# Side-chain requirements for a minibinder against a Fur family peroxide stress regulator

## The site and the starting design

A surface that mixes charges of both signs with a modest nonpolar patch poses an awkward chemical problem. A binder must cover the patch without stripping water from charges it cannot pair, and a side chain attracted to one residue may be repelled by the next. Such a site was examined here on the peroxide stress response regulator of Bacillota, a Fur family transcriptional regulator.

Target sequence: MNITEVLREHGYKVTPQRLAVYEVIDQNKTHPNAEAIYKELQPRYPSMSLATVYKTMEIFAKIGVVQILQCEEESHRYDFNVSPHAHIRCTICNRVDDVNVDMEALKQQAADETKYKVNGVGVSFTGVCAACQKK

The starting design was a helical minibinder of 63 residues: SRSAVRRAIRRAFRVLEALYKAGDKKAFLRVSEEFYQATSNPEVRKFLLDFPAEDDYADWLNQ

Predicted complex (target, then binder):
Amino acid sequence: MNITEVLREHGYKVTPQRLAVYEVIDQNKTHPNAEAIYKELQPRYPSMSLATVYKTMEIFAKIGVVQILQCEEESHRYDFNVSPHAHIRCTICNRVDDVNVDMEALKQQAADETKYKVNGVGVSFTGVCAACQKK
Amino acid sequence: SRSAVRRAIRRAFRVLEALYKAGDKKAFLRVSEEFYQATSNPEVRKFLLDFPAEDDYADWLNQ
């Protein structure tokens, strides 16, 4: 993805700070919150403010670079994979992983049963991860 | 507590971002000062001081 082109297309300034935030989240599979992103930035970008991280993540969610996960009401987690997919959370260590689920099949089943025009689907699992199963 | 600090910062961001989107500069500045005076926590205060200096808010406040 060309983040500078996407930012410009949506009328946002391209700044070194916004590019730095993108660099951190581009390959991050841990579904971090803003504080975790901020902490990861500190070694290379010690002058980065938490305010800049919050605003940048708001912009990235608005333009579709990330999506906001509804795992916790008080702390948004961000998912760089914006395609529809499911998540699973470990109830012991709170890690969040992706799960491949046929989301269109679920939407169709709901439509068939309810006769709704189904506009969206979200799937969240809870369980115990393999590491937490081992003592 | 760490959790209380994070909650305060998130609440401040949500309120101030909403005022920015509404175009209400006077409320933005007033509410930012109110949040600042309501806390003694240095992390929350730093967030509030840094917030209006972010490029989009700074540009808007100078219009």

All structures and outcomes described here were computed predictions, and none was tested by experiment. Each variant was made from, and compared with, the best design up to that point, termed the reference.

## The helix 4 region and the amino terminus

For Y57→A, in helix 4 of the binder, the predicted binding outlook was negative. The tyrosine had rested against target K55, whereas the alanine variant could not be placed reliably on the target. Removing a large side chain from beside the lysine may have cost useful packing, although no dependable structure was available to support that inference.

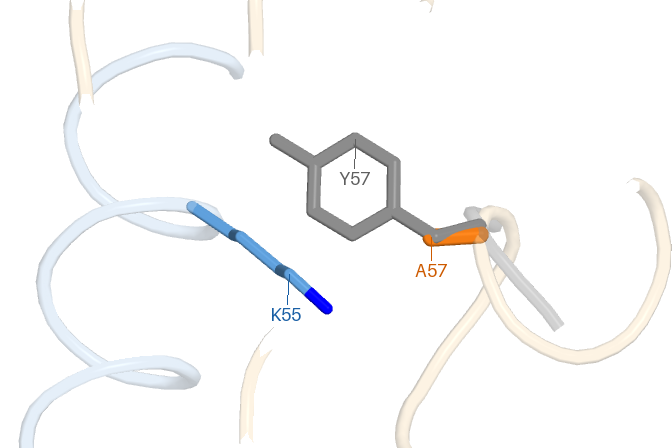
Y57→A beside target K55, with the old side chain in gray, the new one in orange and the target in blue. Only one of the repeated predictions is pictured each time, with dashes for its possible hydrogen bonds; the text counts only contacts that most of the models share.

The E54→W variant, altered in the loop before helix 4, was predicted to bind far worse. The glutamate had formed a salt bridge with target R18 and lain against target K55, and with tryptophan no trustworthy arrangement of the complex emerged. Lost charge and added bulk were both plausible causes, which this substitution could not separate.

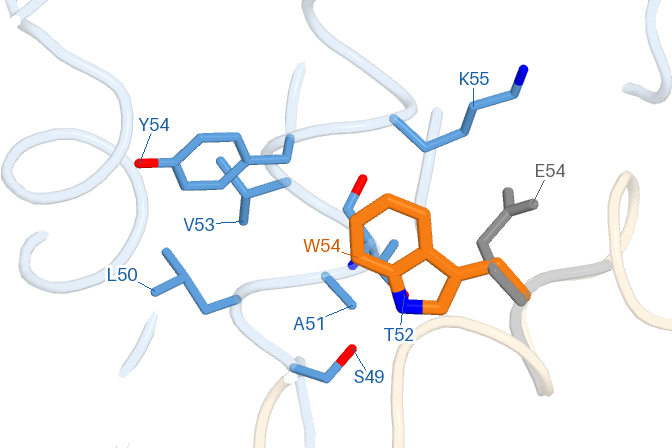
E54→W, with the variant laid onto the earlier design's pose, beside target residues S49 to K55.

The computed change in binding for R2→A, at the start of helix 1, was negligible. The arginine had sat near the like charge of target K39, while alanine made no persistent contact. Binder K21 also ceased to lie close to target K62. Relieving these repulsions brought no evident benefit, perhaps because water already screened them, and the starting design remained the reference.

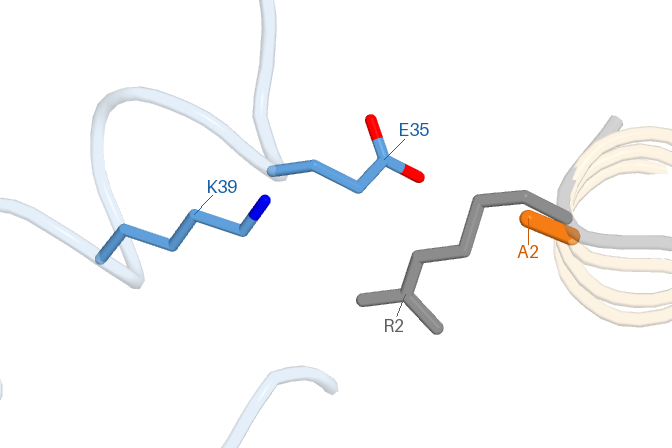
R2→A, shown with target E35 and K39.

## Helix 1 against the target's helical face

Versus the reference, the K21→E variant was predicted to be the stronger binder. Lysine at this helix 1 position had paired with target E58 while lying near target K62. Glutamate reversed those relationships, bridging to K62 and approaching the like charge of E58, and binder E17 gained its own salt bridge to K62. The target's lysines apparently mattered more here than its glutamate. This variant became the reference.

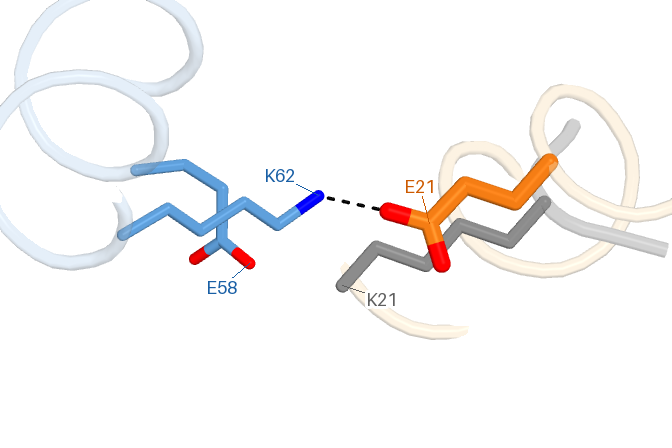
K21→E, shown with target E58 and K62.

F13→D, in the middle of helix 1, was modelled as a large regression. The phenyl ring had lain across target Y54, K55 and E58, and the aspartate variant had no well-defined position on the target. A short carboxylate was presumably a poor cover for an aromatic ring and the hydrocarbon stems of its neighbours, and would be costly to bury.

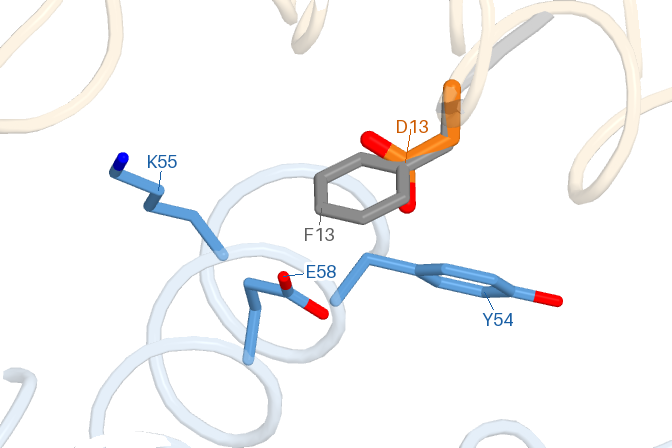
F13→D, with the variant laid onto the earlier design's pose, beside target Y54, K55 and E58.

The predicted outlook for E21→Q was unfavourable. Glutamine kept roughly the shape of glutamate and removed the repulsion from target E58, but it gave up the salt bridge to target K62 and only grazed that residue and target K55. Since both lysine and glutamine ranked below glutamate, the negative charge itself seemed to be what binder position 21 contributed.

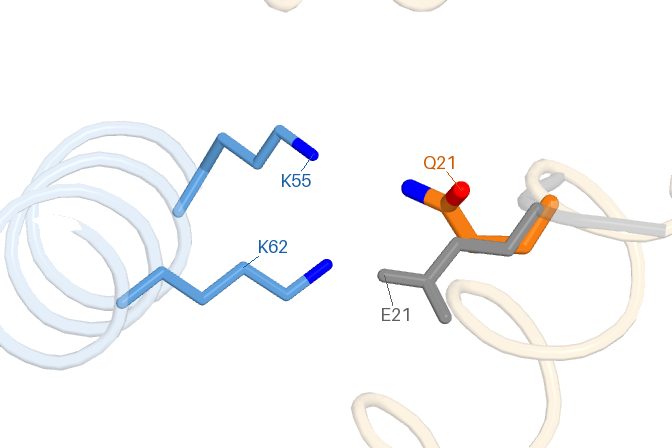
E21→Q, shown with target K55 and K62.

The Y20→T variant, changed at the adjacent helix 1 position, was expected to bind worse. Tyrosine had only brushed target K55, and threonine had no lasting contact with the target. Binder D56 also lost its packing against K55. The large ring may therefore have acted indirectly, by supporting nearby side chains. The reference kept Y20 and E21.

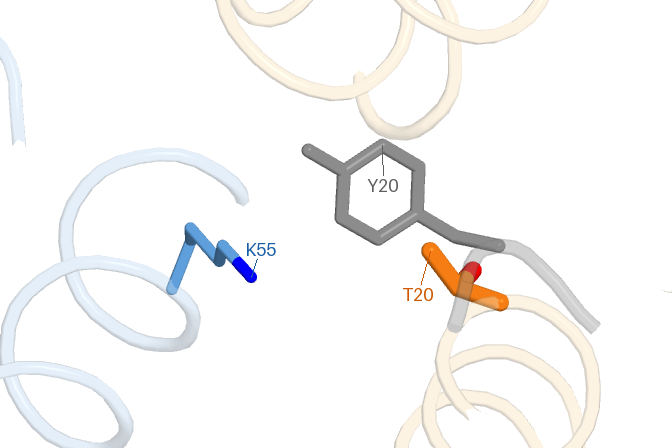
Y20→T, shown with target K55.

## Contacts from helices 3 and 4

For Y57→F, in helix 4, the computed change was a large decrease in binding. Tyrosine had leaned on target K55, and the phenylalanine variant could not be positioned with any certainty. Only a hydroxyl group had been removed, and no hydrogen bond from it to the target had been identified, so the contacts did not explain the result.

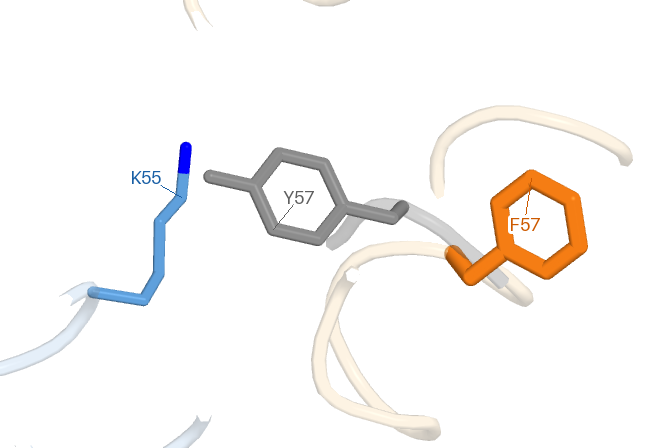
Y57→F, shown with target K55.

Compared with the reference, the D50→F variant in helix 3 was predicted to be the weaker binder. Aspartate and phenylalanine both touched target S49, so the larger side chain found no new partner. A hydrophobic ring was probably less suitable than a small polar group beside this loop serine, and the aspartate was retained.

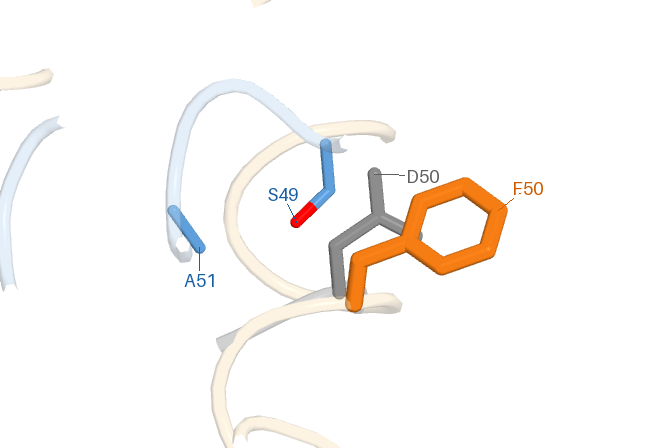
D50→F, shown with target S49 and A51.

## The central turns of helix 1

E17→D was modelled as an improvement on the reference. Glutamate had bridged to target K55 and K62 while lying near target E58. The shorter aspartate kept the K55 bridge, remained near E58 and no longer reached K62. Meanwhile binder E21 gained a bridge to K55 and escaped the like charge of E58, and binder D56 lost its packing against K55. The benefit may thus have come from a better arrangement of the whole charged cluster. D17 was carried forward alongside E21.

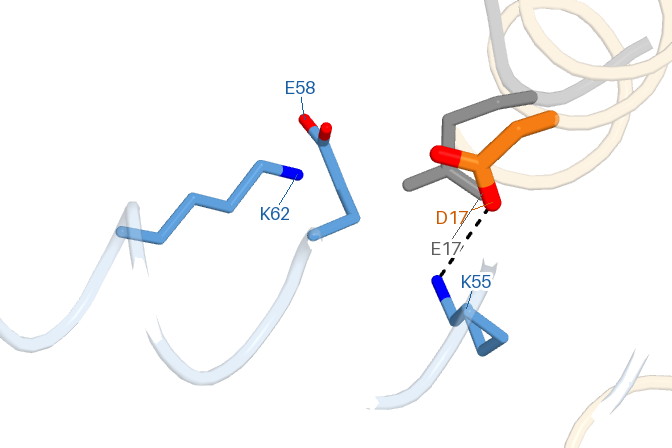
E17→D, shown with target K55, E58 and K62.

For F13→N, the predicted outlook was strongly negative. Asparagine still met target Y54 but lost the ring's contacts with target K55 and E58. The disturbance spread: binder I9 left target Y54, binder R10 lost its hydrogen bond and packing with target H76, and binder E21 again approached E58. A new salt bridge from R10 to target E35 and restored contact between binder D56 and K55 did not compensate. Because a neutral replacement, like the acidic one, fared very poorly, loss of the broad nonpolar ring was the likeliest common cause.

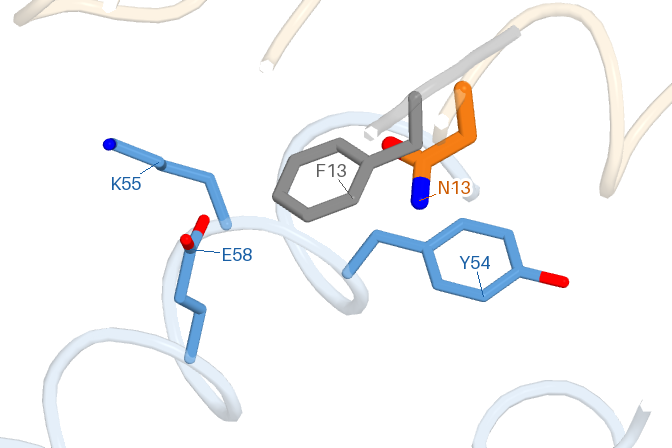
F13→N, shown with target Y54, K55 and E58.

The Y20→F variant was predicted to bind about as well as the reference. Phenylalanine made the same glancing contact with target K55 as tyrosine. Set beside the threonine result, this suggested that the ring mattered at binder position 20 and the hydroxyl did not. Tyrosine stayed in the reference.

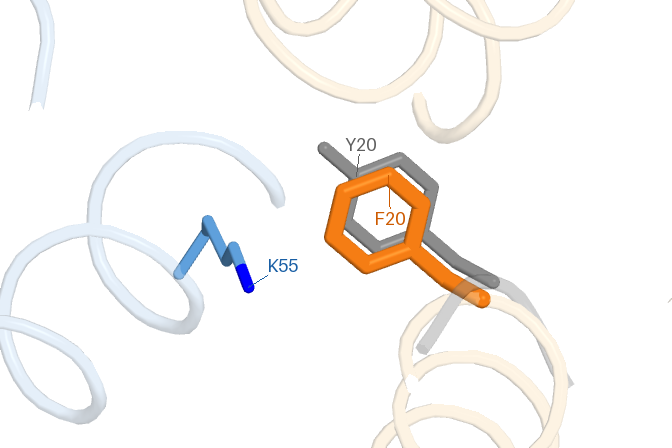
Y20→F, shown with target K55.

Computed binding was essentially unchanged by R10→N. Arginine had lain along target S75 and H76 and hydrogen-bonded to the histidine. Asparagine instead touched target E74, and binder R2 gained a salt bridge to target E35. Either the original loop contacts were worth little or the new ones offset their loss. The substitution was not adopted.

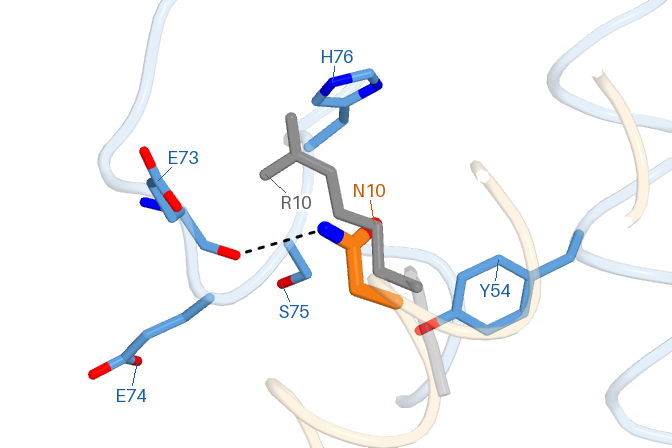
R10→N, shown with target Y54 and the target loop from E73 to H76.

## The nonpolar patch and its flanks

Versus the reference, the F51→I variant in helix 3 was expected to be the stronger binder. Both side chains sat against target A51, so the contacts alone did not account for the difference. The smaller, branched isoleucine may have fitted more comfortably against the alanine methyl group. I51 joined D17 and E21 in the reference.

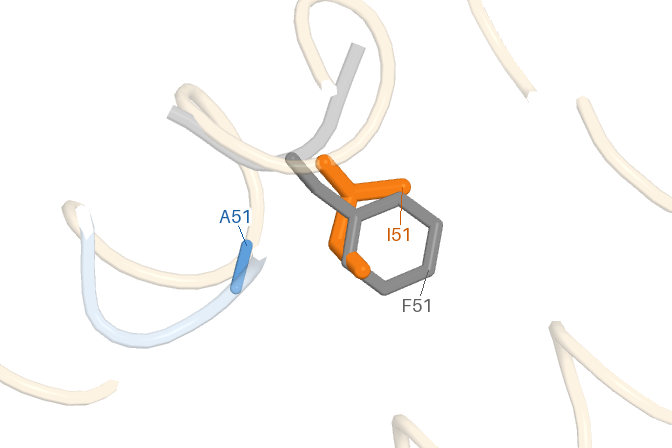
F51→I, shown with target A51.

R14→T, in helix 1, represented no appreciable change in predicted binding and was not carried forward. Neither side chain engaged the target consistently. Elsewhere, binder R2 and R6 gained salt bridges to target E35, in the case of R6 replacing a packing contact. Ion pairs at this edge of the interface therefore appeared to add little.

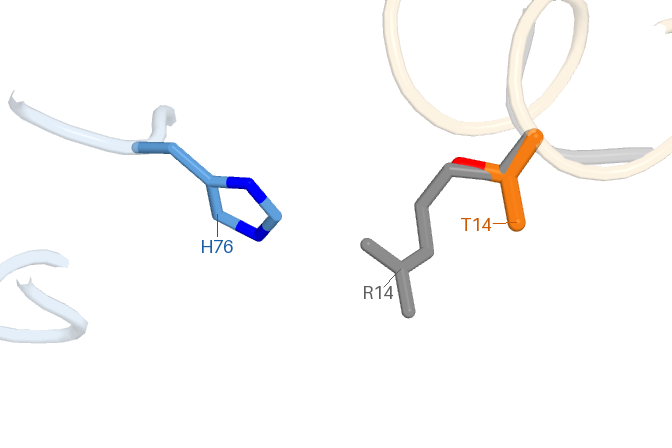
R14→T, shown with target H76.

The predicted outlook for Y57→F, made this time in the reference containing D17 and I51, was neutral. Phenylalanine rested against target K55 as tyrosine had, and tyrosine was retained. The same substitution had been very damaging earlier, so the hydroxyl was not required in every background. D17 and I51 may have made the interface more tolerant, but their separate roles in this were not isolated.

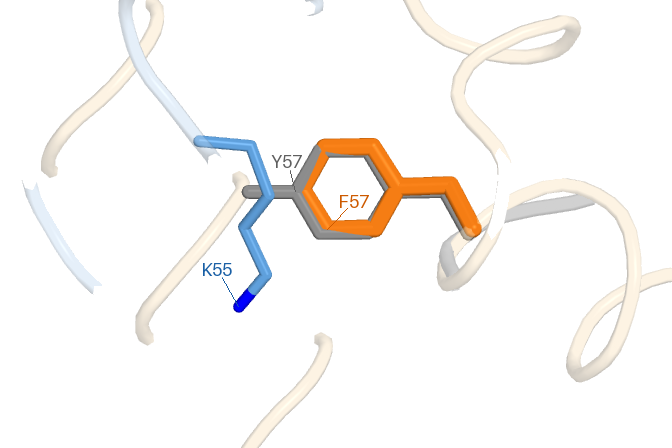
Y57→F, shown beside target K55.

## The assembled interface

The best design combined E17→D, K21→E and F51→I. It ranked far above the starting design in predicted binding, and its interface was modelled with confidence.

Final sequence: SRSAVRRAIRRAFRVLDALYEAGDKKAFLRVSEEFYQATSNPEVRKFLLDIPAEDDYADWLNQ

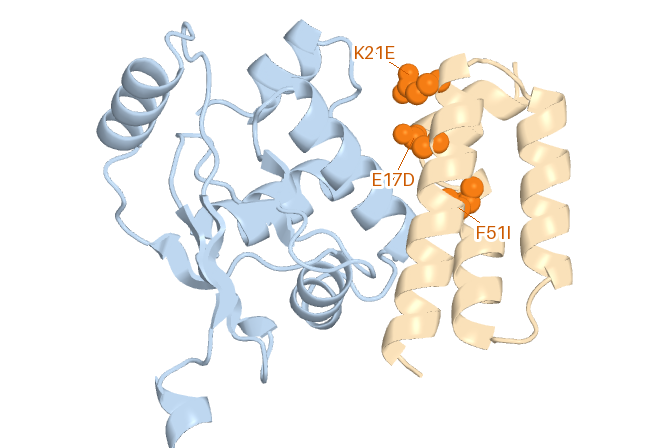
The whole final complex, with the target in pale blue, the binder in pale orange and the side chains that differ from the start as orange spheres.

The predictions favoured a binder with a nonpolar centre and an acidic border. At the centre, binder F13 covered target Y54, K55 and E58, and small polar replacements were very costly. Isoleucine was preferred to phenylalanine at binder position 51, opposite target A51. Binder I9 and F47 completed the cover over target L50 and Y54, although neither was varied.

Along the border, the predictions favoured aspartate at binder position 17, facing target K55, and glutamate at position 21, reaching target K55 and K62. They also favoured keeping binder E54 opposite target R18. Binder D56 and D59 paired with target R18 and K13, respectively, but their importance was untested. An aromatic ring suited binder positions 20 and 57, with tyrosine the safer choice at 57, while positions 2, 10 and 14 each tolerated the smaller neutral residue tried.

The changes to avoid, on these predictions, were small polar residues at binder position 13, lysine or glutamine at 21, small side chains at 20 and 57, and bulky aromatics in place of the acids at 50 and 54.